An arginine on one strand of the target lies where the two antibody chains meet, touched by a phenylalanine from VH and paired with an aspartate from VL. The target is an NlpC/P60 domain-containing protein from Burkholderiales, and the binder is an antibody Fv. All structures and binding effects here are computed, not measured.

Target: MSTAMREQIVAEAMSWLGTPYHHHGRVKGAGVDCAQILLAVYADALQIAPALDVGNYSTQWHLHRSEEVYLAWLAEAGAVQVEQPQPGDMAMWRFGRTFSHSGICVGEGEFVHAYVSLGVVRTRITEAPLEGREVQYWSILK

Starting binder: VH: QVQLVQSGAEVKKPGASVKVSCKAFGYTFTVRTIHWVRQAPGQGLEWVGWILPYKGYTNYAQKFQGRVTMTRDTSISTAYMELSRLRSDDTAVYYCARLSYTYFALAIWGQGTMVTVSS VL: DIQMTQSPSSVSASVGDRVTIACRASESIGSSLNWYQQRPGKAPQLLIYAASRLASGVPSRFSGSGSGTDFTLTINSLQPEDFATYYCQQDRYGRATFGGGTKLEIK

In silico complex, binder last:
Amino acid sequence: MSTAMREQIVAEAMSWLGTPYHHHGRVKGAGVDCAQILLAVYADALQIAPALDVGNYSTQWHLHRSEEVYLAWLAEAGAVQVEQPQPGDMAMWRFGRTFSHSGICVGEGEFVHAYVSLGVVRTRITEAPLEGREVQYWSILK
Amino acid sequence: QVQLVQSGAEVKKPGASVKVSCKAFGYTFTVRTIHWVRQAPGQGLEWVGWILPYKGYTNYAQKFQGRVTMTRDTSISTAYMELSRLRSDDTAVYYCARLSYTYFALAIWGQGTMVTVSS
Amino acid sequence: DIQMTQSPSSVSASVGDRVTIACRASESIGSSLNWYQQRPGKAPQLLIYAASRLASGVPSRFSGSGSGTDFTLTINSLQPEDFATYYCQQDRYGRATFGGGTKLEIK
């Protein structure tokens, strides 16, 4: 709920723009994936670091399965689903069978995410590769 | 009111360095990116880089890597751009501008600082 | 870095004319394209963000369009205060790039 905390999350997310995509990467400027950028941003901005073991999460998170493993991880980390995102909240998009792609809300309809062909980019919900995809919003800021 | 106020004009010799300041008013300085953009006389706008003050993260245009350093002093809400090993073609007006999180564009600009490099 | 090519480099027009300015990116930038107006001796001012959205206080005679690589700024019914230089700018990946500018001169 803190406006200052939301601004820090947005600032941290924006600092990752242009980082190349790298599976399992978590190094600003050198490489990051869609899950690791969330962990890096929230850990650095809020010190909500490591309720979840990064190693365990990475092996389960990148498998395409019929189970909603990523959503379960968000719930276990204390996030709650919301109808409308605020800056600093998370978005989850369905890619294939499950909600497997994630991003950070930085403004109305604006998300920072790491995408395999683009790296870390700011993308509108209405443009590729996000447009038309089923989306859920999650908040860890009560 | 949100505004950016820059330091005054500078005249430098080739080989010297210049440090331009940009003082911010009316918003939370630490969480908004400050960009630096220059314009040589009669020429277009050229992006130099940005600084995010809260942790001092920077990103520089390739052309300026190794010659530019951007810093800030959060206690006085001031960003700095230092350009070293000056050449005559560094003569330009140097602007600071703040990124808007509403527009995601450079919505607030300082008045500009003329830097003249001549022998 | 992404190259932004702006055309024409200058245009002469009369009050009341419709003017179109083009901007092309060297690779897709989605809608991450902004337009600025700069009057002589002044700092640039934001006109359009997100390719087509007007910044606060900008008259409705200005419009922007395009996505991907090709973008257009249109000024309907030019006014005396519109004679200035116009720049496009992309920032999709956190590194800004400006077009070369278009100087709009009174005929």

Numbering is sequential along each chain. The arginine is target R122, and its partners are VH F104 and VL D91. Binder residues carry a VH or VL label; unlabelled residues belong to the target.

## Design 1

The VH F104→M, VL D91→Y form is predicted to grip the target far less tightly than the start. The original ring rests against M14, V106, G107, E110 and R122, while the aspartate forms a salt bridge with R122. Losing either the flat ring or the charge could be responsible, but the variant cannot be placed reliably.

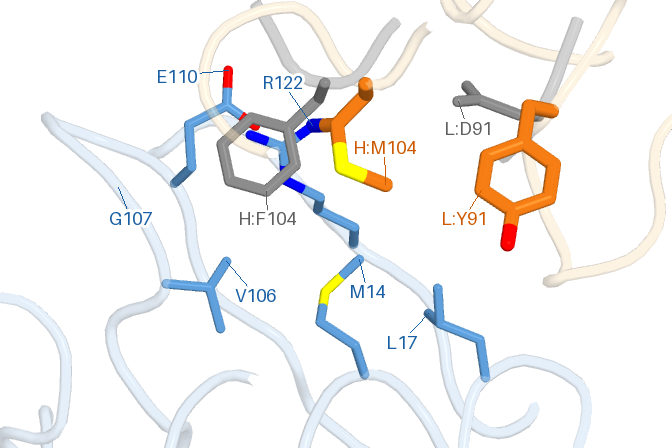
VH F104→M and VL D91→Y near M14 and R122, with old side chains gray, new ones orange and target residues blue. Only one of the repeated predictions is pictured each time, with dashes for its possible hydrogen bonds; the discussion ignores those that don't recur across predictions.

## Design 2

If VH V31→L and VL Y93→L are introduced, binding is expected to stay about the same, and neither is kept. VH L31 still touches E7 and Q8. VL L93 loses L118 but retains V121 and the hydrogen bond to G18, which joins two backbones and needs no ring.

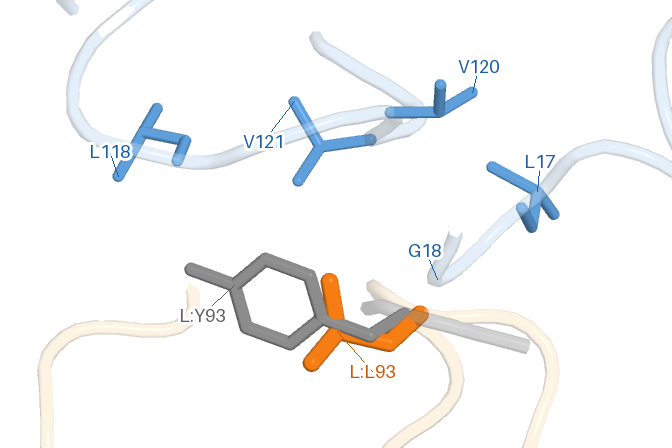
VL Y93→L beside G18, L118 and V121.

## Design 3

By the model's reckoning, the VH F104→E, VL S31→R variant is a much weaker binder than the running best. Its position is uncertain. Glutamate plausibly suits the partly nonpolar patch beside acidic E110 poorly, though replacing the serine that hydrogen-bonds to R124 and E127 may also cost.

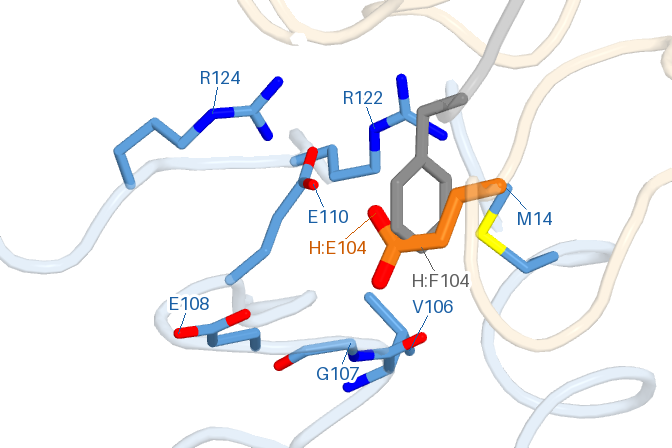
VH F104→E among M14, V106, E110 and R122.

## Design 4

With VH Y57→K, VL R53→N and VL D91→N, predicted affinity falls sharply, and no dependable complex emerges. Removing the positive charge near R124 looks harmless, but the variant also gives up the acid facing R122 and a tyrosine that hydrogen-bonds to E12.

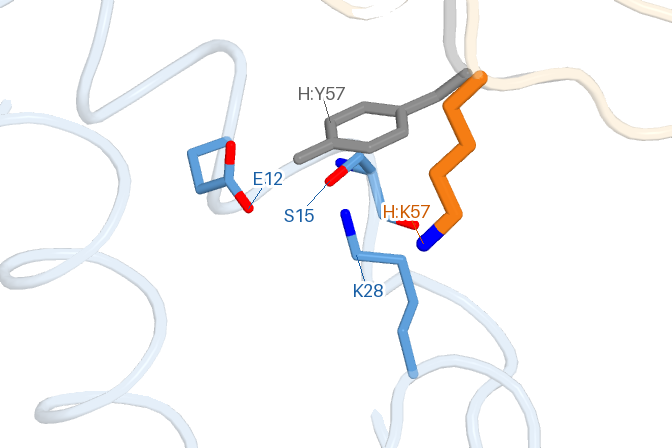
VH Y57→K near E12, S15 and K28, laid onto the earlier design's pose.

## Design 5

Modelled binding after VH Y57→E and VL S32→N is stronger, and this becomes the running best. VH E57 trades the tyrosine's contacts with E12 and S15 for a salt bridge to K28, despite lying near the like-charged E12. VL N32 hydrogen-bonds to the backbone of R122, a residue the shorter serine only grazes. Together these gains apparently outweigh lost backbone hydrogen bonds from VL S31 to E127 and from VL Y93 to G18.

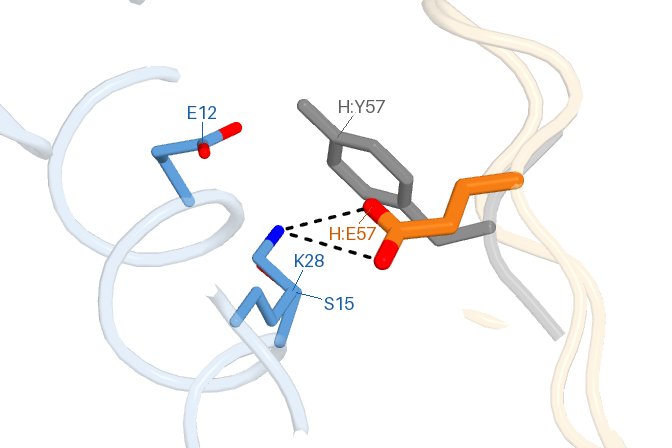
VH Y57→E with E12, S15 and K28.

## Design 6

The VH F104→Y, VL R92→V, VL Y93→V form is computed to hold the target far less tightly. It adds a hydroxyl to a closely surrounded ring and shortens two side chains that lie against V121. Without a trustworthy structure, either explanation remains open.

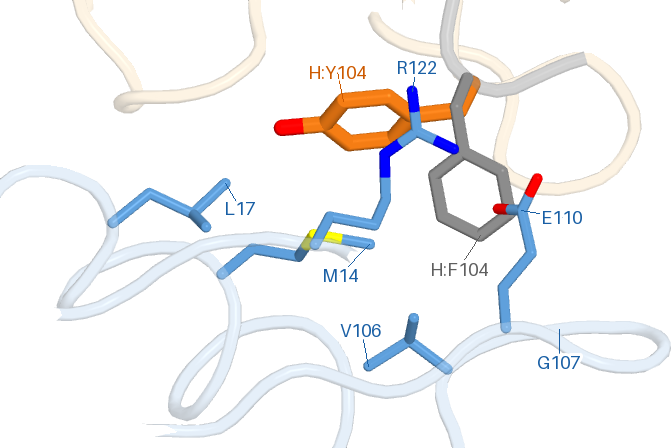
VH F104→Y among M14, V106, E110 and R122.

## Design 7

If VL G30→E, VL D91→A and VL Y93→T are introduced, binding is predicted to weaken greatly, leaving the pose unresolved. The glycine has no steady contact to lose. Alanine, however, cannot pair with R122, and threonine offers G18 and V121 less surface than tyrosine, so both are suspects.

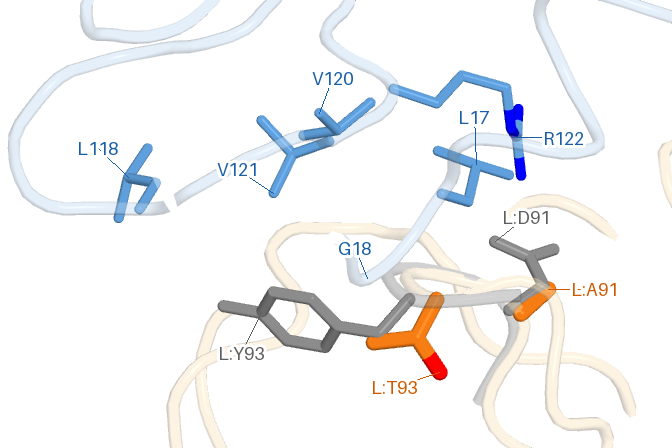
VL Y93→T and VL D91→A near G18, V121 and R122.

## Design 8

The model rates the VH V31→L, VL N32→W, VL A50→Y variant a far weaker binder than the running best. The leucine is tolerated in design 2, which points toward the two large rings. They replace an asparagine bonded to R122 and an alanine that just brushes R124. Crowding is plausible, though there is no reliable pose to confirm it.

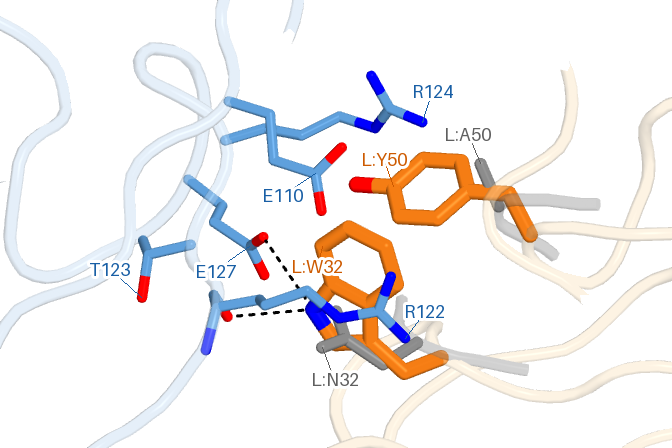
VL N32→W and VL A50→Y beside R122, R124 and E127.

## Design 9

With VH K55→R, VL N32→D and VL R92→Y, computed affinity drops steeply. In the running best, these positions respectively form a salt bridge with E12, hydrogen-bond to the R122 backbone and touch V121. The new contacts are uncertain, but aspartate lacks asparagine's hydrogen-bond donor, which may matter.

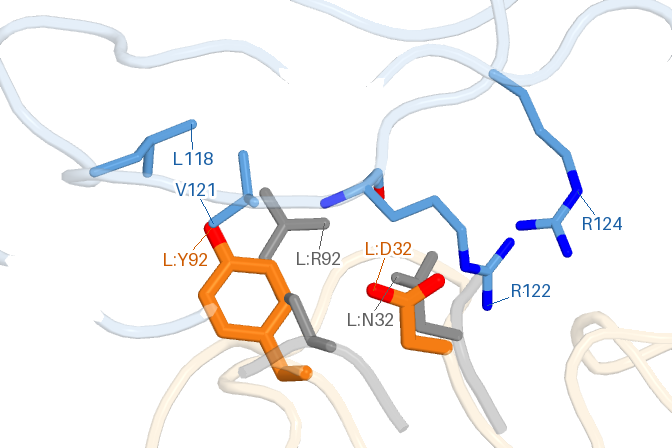
VL R92→Y and VL N32→D near V121 and R122, laid onto the earlier design's pose.

## Design 10

Predicted binding after VH L52→A, VH Y101→S and VL G94→R is much weaker, with no convincing placement. The first two substitutions shrink side chains that cover A11 and V10 on the target helix, probably sacrificing nonpolar contact. The third adds bulk and charge where glycine scarcely reaches L17.

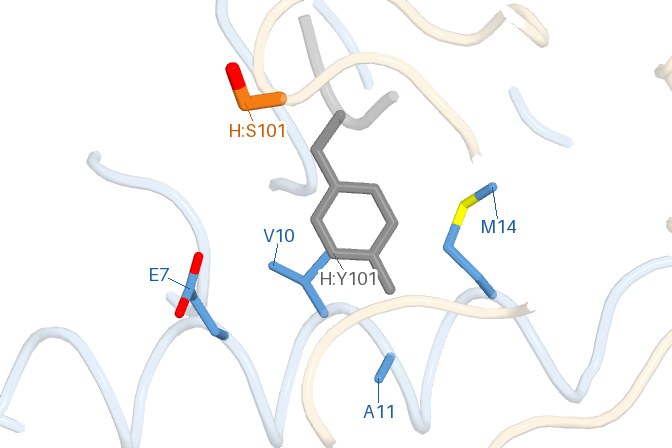
VH Y101→S near V10 and A11, laid onto the earlier design's pose.

## Design 11

The VH E57→Y, VL R92→Y form is predicted to grip about as tightly as the running best, which stays in place. VH Y57 gives up K28 and regains E12 and S15, while VL Y92 still touches V121. The G18 backbone bond returns, and VH K55 loses its bridge to E12. This hints that VL N32 contributes to the gain in design 5, although the second substitution prevents a clean test.

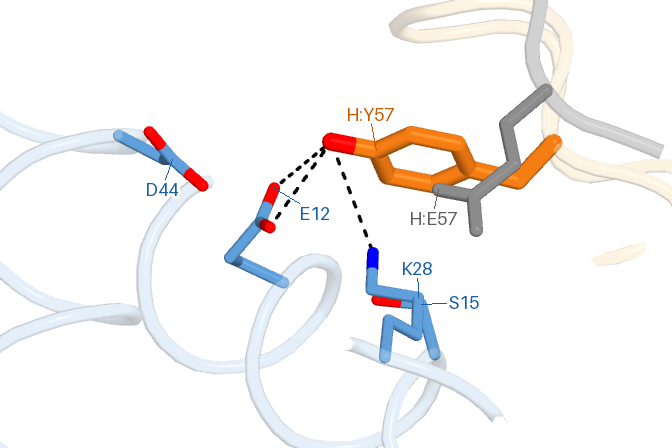
VH E57→Y with E12, S15, K28 and D44.

## Design 12

If VH T33→F, VH T102→R and VL I29→V are introduced, binding is expected to improve, and all three are carried forward. None of the old residues touches the target steadily. VH F33 now lies against A11, M14 and S15, while the other two still make no lasting contact. Elsewhere, VL R53 settles against R124. The ring's coverage of the helix is the likeliest explanation, but it is not tested alone.

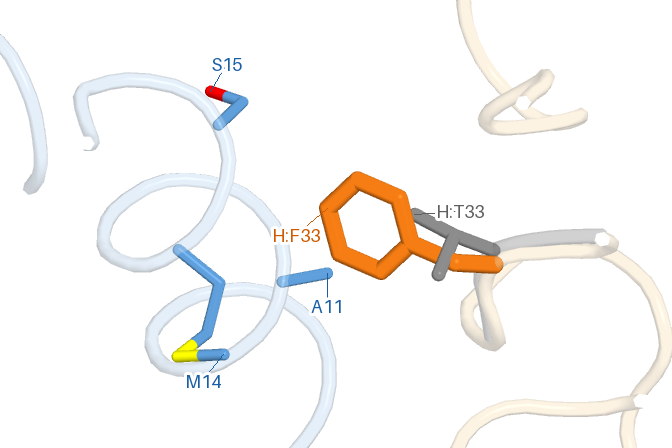
VH T33→F beside A11, M14 and S15.

## Design 13

By the model's reckoning, the VH F104→Y, VL R92→I, VL Y93→S variant binds far more weakly. VH Y104 keeps M14 and R122 but loses V106, G107 and E110, suggesting that the hydroxyl fits poorly. VL I92 still touches V121, whereas VL S93 loses it and makes only a backbone hydrogen bond to G18. A salt bridge from VH K55 to D44 also disappears, so the blame may be shared.

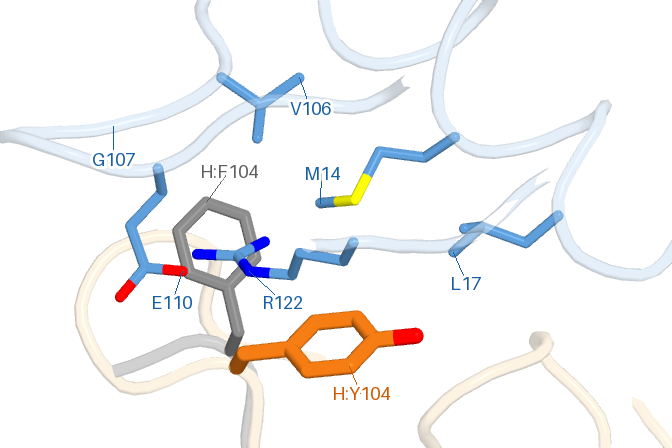
VH F104→Y with M14, V106, G107, E110 and R122.

## Design 14

With VH V31→N, VH R32→H and VH F33→Y, predicted affinity roughly matches the running best, and none is kept. VH N31 adds hydrogen bonds to E7 and the A4 backbone, and VH Y33 to the backbones of A11 and S15. VH H32 replaces the E7 salt bridge with a hydrogen bond. The new bonds may merely repay the lost charge pair and the cost of stripping water from polar groups.

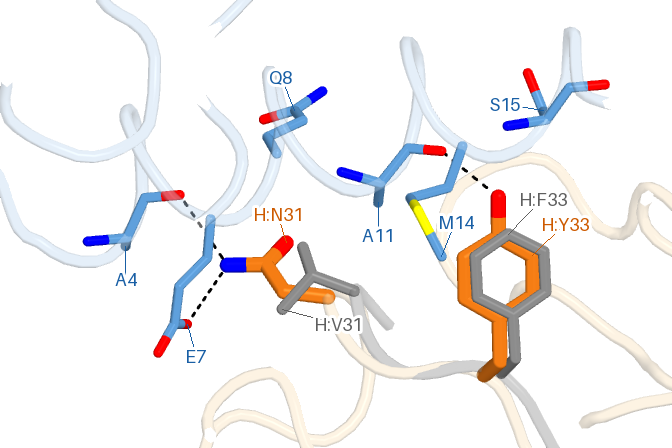
VH V31→N and VH F33→Y near A4, E7, A11 and S15.

## What the target wants

The overall best is design 12, predicted to bind far better than the start. It carries VH T33→F, VH Y57→E, VH T102→R, VL I29→V and VL S32→N.

Final binder: VH: QVQLVQSGAEVKKPGASVKVSCKAFGYTFTVRFIHWVRQAPGQGLEWVGWILPYKGETNYAQKFQGRVTMTRDTSISTAYMELSRLRSDDTAVYYCARLSYRYFALAIWGQGTMVTVSS VL: DIQMTQSPSSVSASVGDRVTIACRASESVGSNLNWYQQRPGKAPQLLIYAASRLASGVPSRFSGSGSGTDFTLTINSLQPEDFATYYCQQDRYGRATFGGGTKLEIK

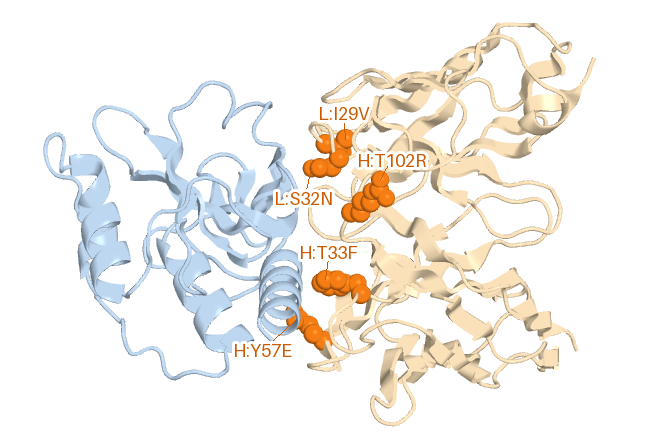
The final complex, with the target pale blue, the binder pale orange and side chains that differ from the start as orange spheres.

Around R122, the predictions favor phenylalanine at VH 104, an acid at VL 91 and a modest, neutral hydrogen-bonding side chain at VL 32. Along the helix from V10 to S15, they favor broad coverage: phenylalanine or tyrosine at VH 33, alongside VH L52 and VH Y101. There is more freedom at VH 31 and VH 32. VH 57 can apparently use either glutamate toward K28 or tyrosine toward E12, and VL 93 seems to need enough bulk to reach V121, as tyrosine and leucine have.

The predictions argue against shrinking the helix contacts, putting large rings at VL 32 and VL 50 together, and replacing VH F104 or VL D91. Every design that changes either of those last two fares far worse, though always in company with other substitutions.